# Substitutions in a nanobody against human odorant-binding protein 2b

The starting design was a nanobody modelled with its CDR3 reaching in among the β-strands of human odorant-binding protein 2b, while CDR1 and CDR2 lay mostly against the neighbouring loops. No binding was measured for this account; every structure and outcome is a prediction.

Target sequence: LSFTLEEEDITGTWYVKAMVVDKDFPEDRRPRKVSPVKVTALGGGKLEATFTFMREDRCIQKKILMRKTEEPGKYSAYGGRKLMYLQELPRRDHYIFYCKDQHHGGLLHMGKLVGRNSDTNREALEEFKKLVQRKGLSEEDIFTPLQTGSCVPEH

Starting nanobody: EVQLLESGGGLVQPGGSLRLSCAASGFTFTDYIMSWVRQAPGKGPEWVSGIIWKRGSTYYADSVKGRFTISRDNSKNTLYLQMNSLRAEDTAVYYCAREEYDYPFTDDYFEYRGQGTLVTVSS

Numbering is sequential along each chain and follows no antibody scheme. At the tip of CDR3, binder F105 sat against target M84, C99, M110, G111 and K112. Around it, acidic binder side chains formed salt bridges with target R55, K62 and R81. In CDR2, binder W53 lay on target F25, P26 and L108, and several binder residues gathered around target H104. Each mutant was made from, and compared with, the best design so far, the incumbent.

Mutant 1. With R to N at position 55, predicted recognition of the target was intact. The binder's arginine had rested against target D24, whereas the shorter asparagine found no lasting partner. That contact apparently mattered little in the starting pose, and the starting design remained the incumbent.

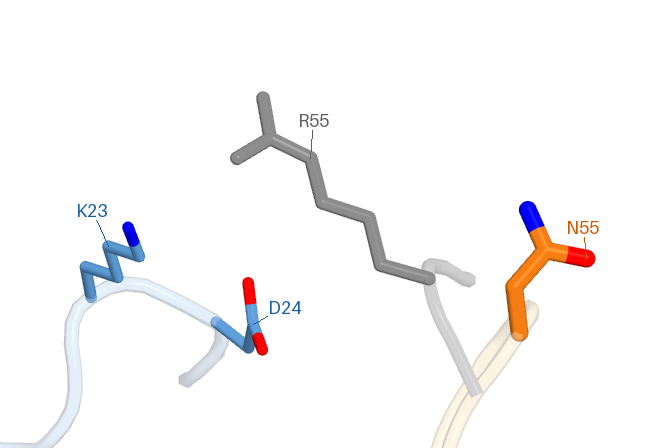
R to N at position 55 beside target K23 and D24, with the old side chain gray, the new one orange and target residues blue. Here and below, any dashes link polar atoms that lie close in one sampled model; only those that persist from model to model count as bonds in the text.

Mutant 2. The variant with W to Y at position 53 was impaired in predicted binding. Tryptophan had covered target F25, P26 and L108, and with tyrosine the binder could not be placed reliably. This hydrophobic patch probably suited the broad indole better than a smaller, more polar ring.

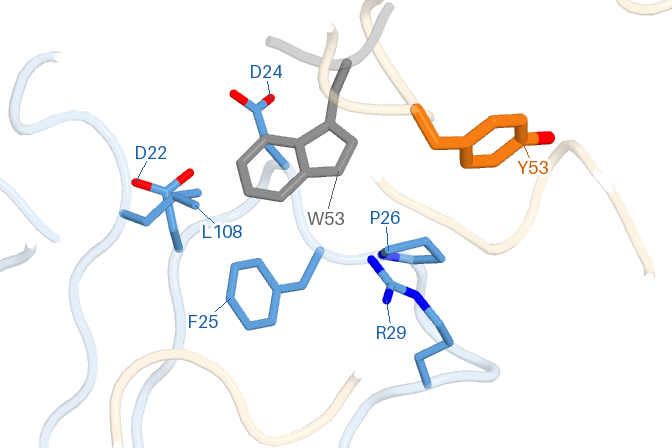
W to Y at position 53, with target F25, P26 and L108.

Mutant 3. Y to Q at position 59, D to Y at 102 and T to V at 106 were evaluated together, and the prediction was unfavorable. Binder Y59 had lain along target H104, G105 and L107, binder D102 had paired with target R55, and binder T106 had touched target F51. No trustworthy pose emerged. Losing an aromatic surface or a salt bridge could have hurt, but the effects could not be separated.

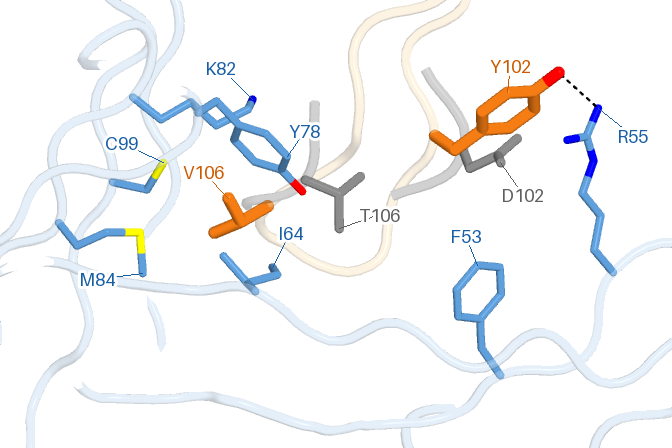
T to V at position 106 and D to Y at 102, with target F53, R55 and Y78.

Mutant 4. After I to L at position 52, E to W at 99, Y to V at 103 and T to G at 106, predicted binding deteriorated. The original residues had met target L107, H104, the P31 and F53 pair, and F51, respectively. The new complex was too uncertain to show which change mattered.

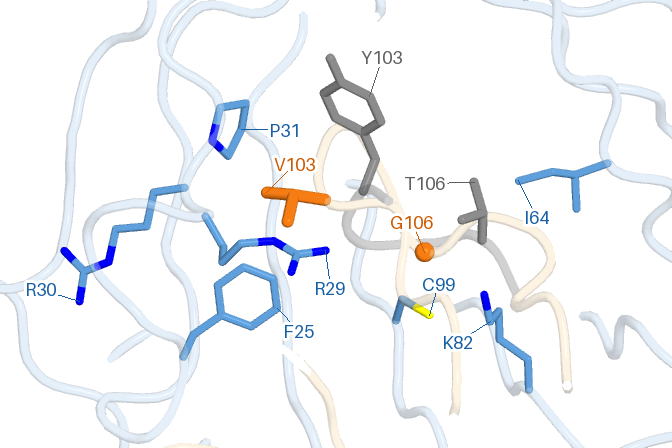
Y to V at position 103 and T to G at 106, with target F25, P31 and I64.

Mutant 5. With I to Q at position 52, Y to H at 59, Y to H at 101 and F to E at 110, expected binding was reduced. The first three positions had all engaged the target loop from H104 to L107, while binder F110 had no regular partner. More polar side chains may have loosened that hold, though there was no dependable pose to check.

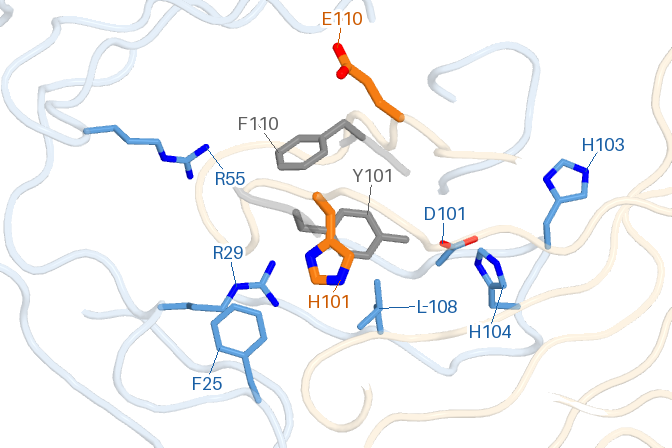
Y to H at position 101 and F to E at 110, with target D101, H103 and H104.

Mutant 6. T to G at position 106, alone, brought a decline in predicted affinity. The threonine had touched target F51, and the mutant had no well-defined placement. Glycine removes the side chain and frees the backbone, either of which might have unsettled the loop tip. It may also have contributed to the result of mutant 4.

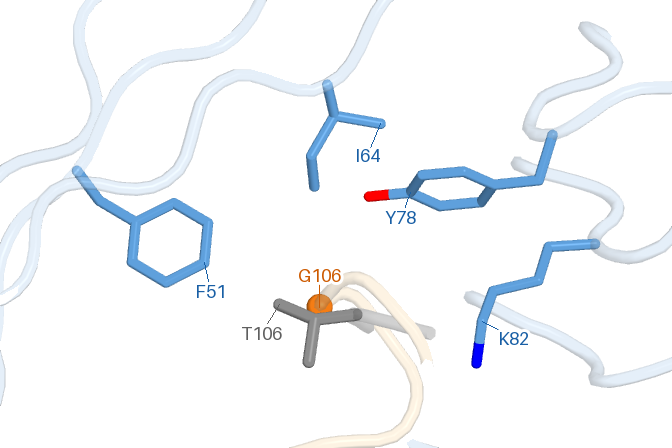
T to G at position 106, with target F51, I64, Y78 and K82.

Mutant 7. With Y to N at position 103, modelled recognition was preserved. Tyrosine had lain against target P31 and F53, while asparagine only grazed target F51 and M110. Either the ring contributed little, or new contacts compensated, such as a salt bridge from binder D108 to target R55. The substitution was not kept.

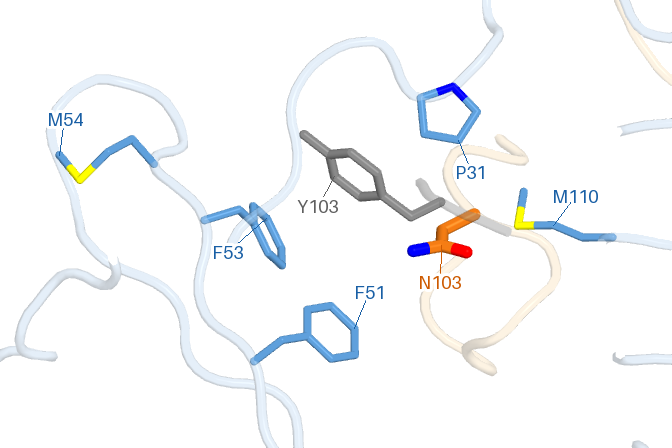
Y to N at position 103, with target P31, F51, F53 and M110.

Mutant 8. The variant with E to Y at position 99, Y to N at 101 and F to S at 110 was probably impaired in predicted binding. Binder E99 and Y101 had both hydrogen-bonded to target H104. Disturbing them together was a plausible cost, but the mutant's placement was too doubtful to confirm it.

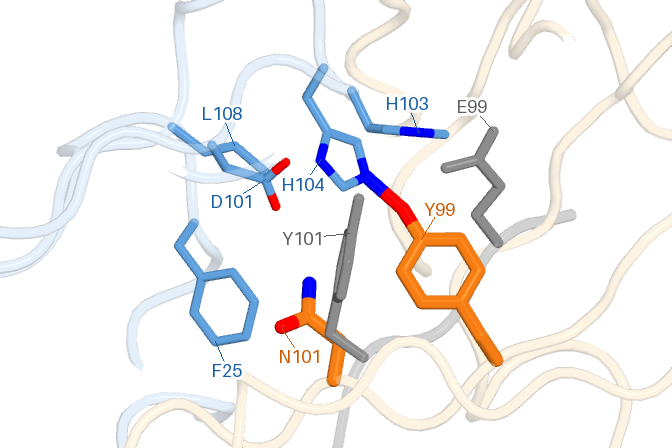
Y to N at position 101 and E to Y at 99, with target F25, H104 and L108.

Mutant 9. For Y to L at position 103, F to T at 105 and T to F at 106, the prediction was favorable. The pose shifted, and binder F106 took over target M84, C99, M110 and K112 from the former F105, adding a backbone hydrogen bond to target K82. Binder T105 now met target F51 and K62, with a backbone hydrogen bond to target Y78. Binder L103 settled among target V21, F25, P31 and M110. The loop seemed to fill the hydrophobic surface more fully, although no single substitution could be credited. This became the incumbent.

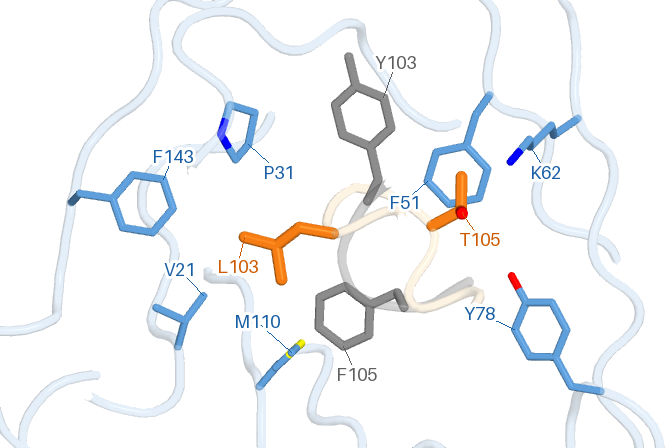
Y to L at position 103 and F to T at 105, with target V21, P31, F51 and M110.

Mutant 10. After I to L at position 52, E to Y at 99, P to Y at 104 and D to G at 107, predicted binding remained comparable. In a shifted pose, binder Y104 added contact with target F53, and binder Y99 kept the hydrogen bond to target H104. Binder G107 gave up the salt bridge to target R81 for a backbone hydrogen bond to target K82. Gains and losses may have cancelled, and the incumbent stayed.

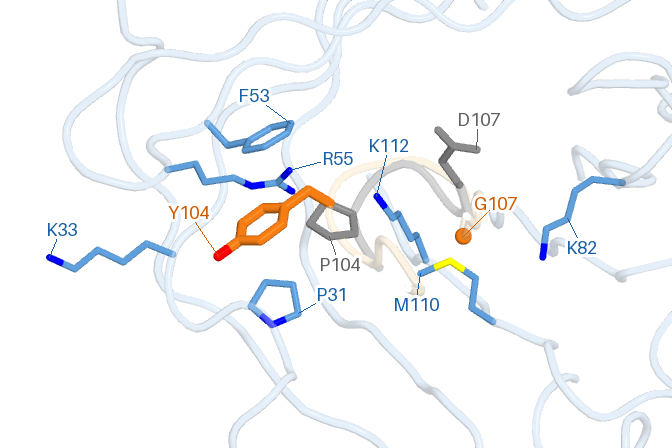
P to Y at position 104 and D to G at 107, with target P31, F53 and K82.

Mutant 11. With F to L at position 29, D to S at 31, P to Y at 104 and F to L at 110, predicted recognition was better. Binder Y104 kept the proline's contacts with target P31 and K112, reached target F53 and hydrogen-bonded to the backbone of target K33. Binder S31 removed a negative charge close to target D28, and binder R55 gained a salt bridge to target D22. Binder positions 29 and 110 made no persistent contact before or after. Added packing and relief of repulsion may both have helped, and all four substitutions were carried forward.

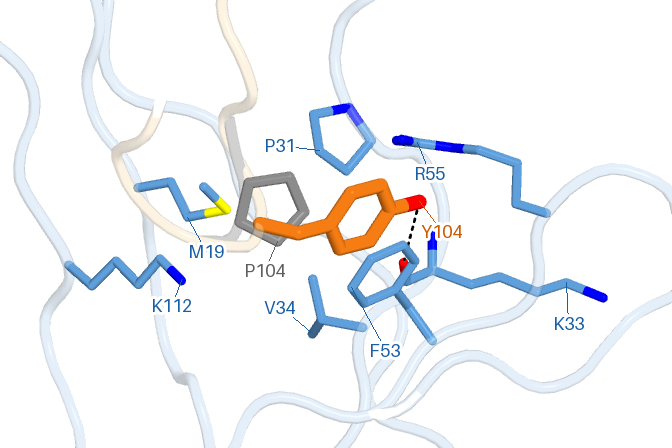
P to Y at position 104, with target P31, K33, F53 and K112.

Mutant 12. After S to D at position 31, R to G at 55, Y to D at 104 and T to I at 105, expected binding was reduced. Binder R55 had by now bridged both target D22 and D24, whereas glycine merely brushed the latter. Binder D104 exchanged ring packing for a salt bridge to target K112, binder I105 lost target F53 and K62, and binder D31 lost target P26. The arginine, more engaged than when mutant 1 replaced it, was one plausible source of the loss.

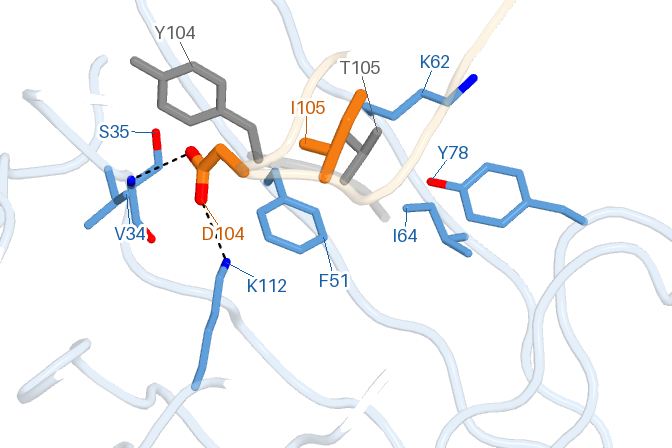
Y to D at position 104 and T to I at 105, with target V34, S35, F51 and K112.

Mutant 13. E to Y at position 99 produced no real departure from the incumbent's predicted affinity. Glutamate had hydrogen-bonded to target H104, while tyrosine made no consistent contact. That bond therefore looked dispensable in this setting, though the incumbent kept its glutamate.

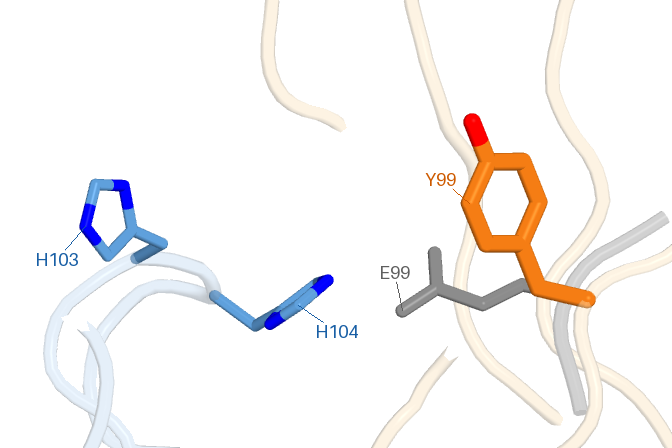
E to Y at position 99, with target H103 and H104.

Mutant 14. The variant with I to V at position 52, K to N at 54 and Y to V at 101 was impaired in modelled binding. Both valines fell short of target L108, which the larger residues had reached, and binder V52 scarcely met target L107. Binder N54 lost a marginal contact with target D24, and binder R55 lost its bridge to target D22. Thinner packing around target L108 was a reasonable explanation, but it was not isolated.

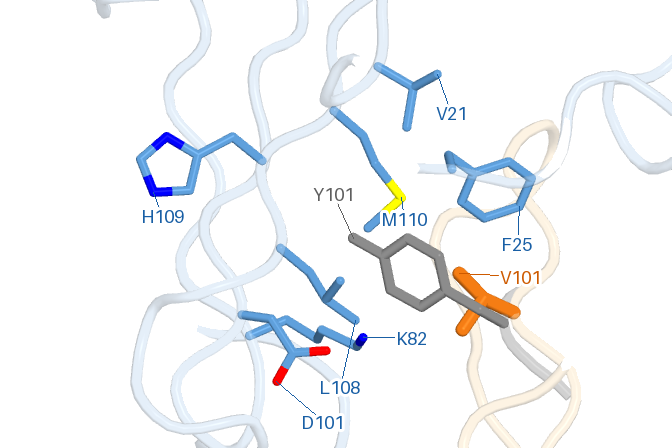
Y to V at position 101, with target F25, L108 and M110.

Mutant 15. For S to D at position 31, Y to D at 104, T to I at 105 and L to E at 110, the predicted effect was neutral. Binder D104 again paired with target K112, binder I105 touched target F51 and K62, and binder E110 had no stable partner. Three substitutions were shared with mutant 12, which pointed to the glycine at binder position 55 as that mutant's liability, unless E110 compensated here. The incumbent stayed.

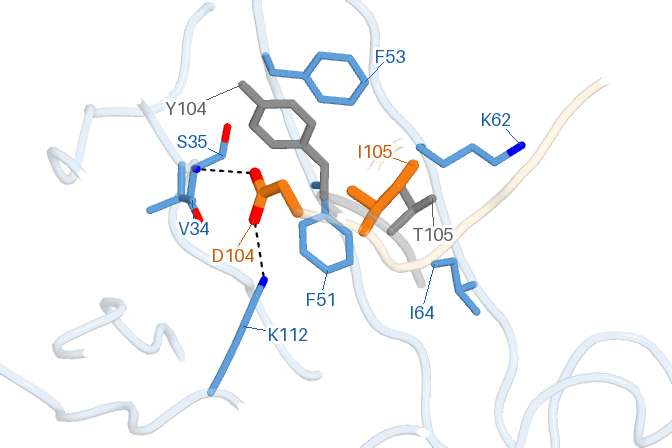
Y to D at position 104 and T to I at 105, with target F51, F53, K62 and K112.

Mutant 16. After E to L at position 99, Y to F at 104, F to V at 106 and Y to W at 109, predicted binding deteriorated sharply. The pose shifted, leaving binder V106 against target R81 and K82, away from the hydrophobic site the phenylalanine had filled. Binder F104 moved partly into that site, meeting target F51, M84 and F97 but abandoning target P31 and F53. Binder L99 and W109 made little or no contact. Losing the ring at 106 seemed the likeliest cause, though four residues had changed.

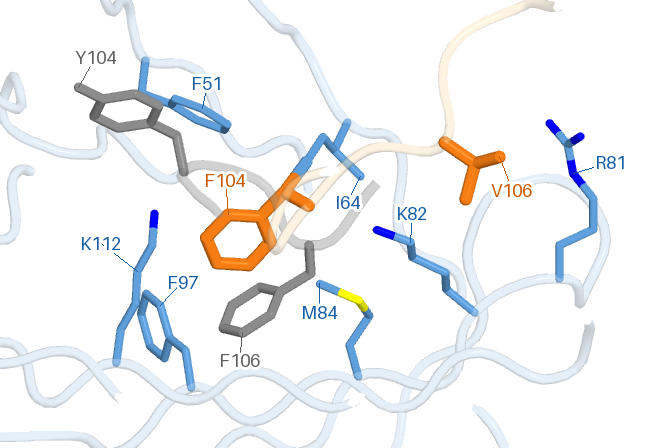
Y to F at position 104 and F to V at 106, with the old binder laid onto the new pose beside target F51, R81, K82 and M84.

Mutant 17. After I to L at position 52, expected binding was essentially unchanged. Leucine lay against target L107 and L108 as isoleucine had, suggesting that either shape of side chain served. It was not carried forward.

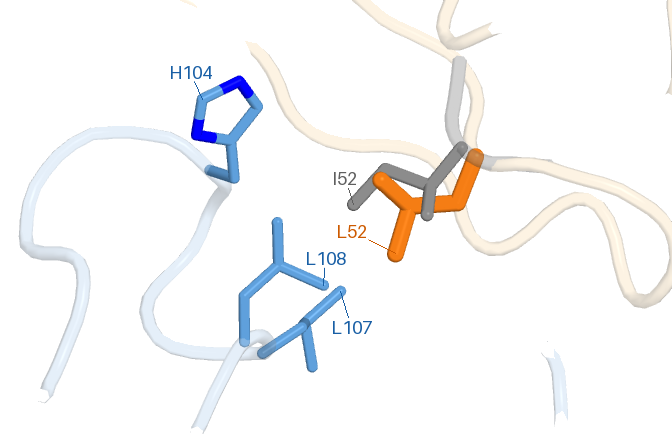
I to L at position 52, with target H104, L107 and L108.

Mutant 18. D to G at position 107 gave a slight improvement in predicted affinity over the incumbent. Aspartate had rested on target Y78 and paired with target R81. Glycine lost that bridge but made a backbone hydrogen bond to target Y78, which also gained a hydrogen bond from binder T105. A more pliable backbone may have let the loop fit more closely there. The substitution was kept.

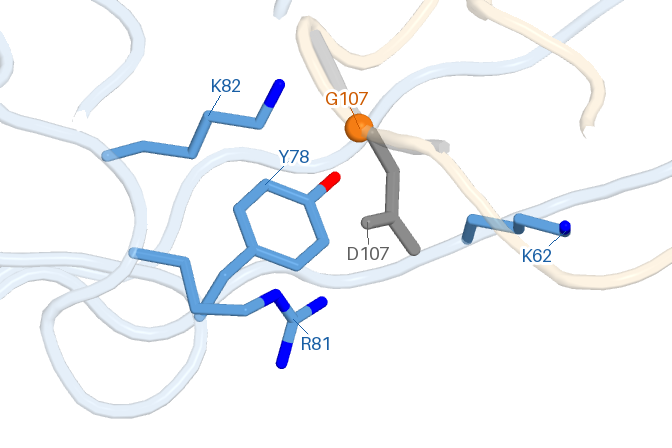
D to G at position 107, with target K62, Y78, R81 and K82.

The best design overall was mutant 18, which also carried the substitutions of mutants 9 and 11. It was predicted to bind far better than the start, with moderate confidence in the modelled interface.

Final nanobody: EVQLLESGGGLVQPGGSLRLSCAASGFTLTSYIMSWVRQAPGKGPEWVSGIIWKRGSTYYADSVKGRFTISRDNSKNTLYLQMNSLRAEDTAVYYCAREEYDLYTFGDYLEYRGQGTLVTVSS

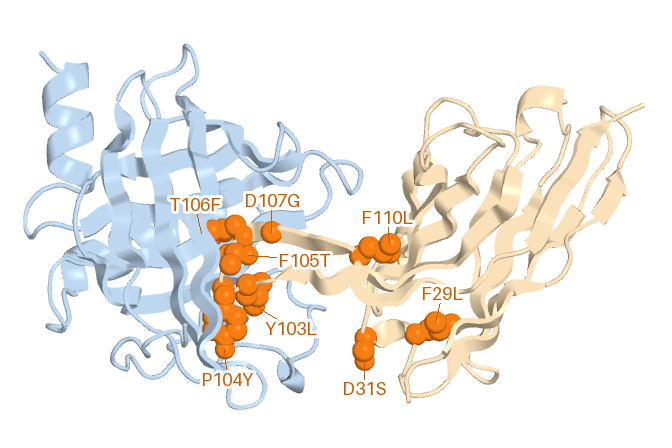
The final complex, with the target pale blue, the binder pale orange and side chains that differ from the start as orange spheres.

Above all, the predictions favored a CDR3 that filled the target's hydrophobic strand surface. That meant phenylalanine at binder position 106 against target F51, M84, F97, C99 and M110, with leucine at 103 and tyrosine at 101 covering target F25 and M110. Threonine at binder position 105 and glycine at 107 supplied hydrogen bonds to target Y78. Tyrosine at binder position 104 suited target P31 and F53, although an aspartate paired with target K112 was tolerated in one combination.

Outside CDR3, the favored binder had tryptophan at 53, isoleucine or leucine at 52, and arginine at 55 facing target D22 and D24, while positions 31 and 99 appeared more forgiving. The predictions argued against shrinking the ring at binder position 53 or placing glycine at 106. Less certainly, because the evidence came from combined substitutions, they also argued against valine at 106, smaller side chains at 101, and removing the arginine at 55 once it had engaged the target's acidic loop.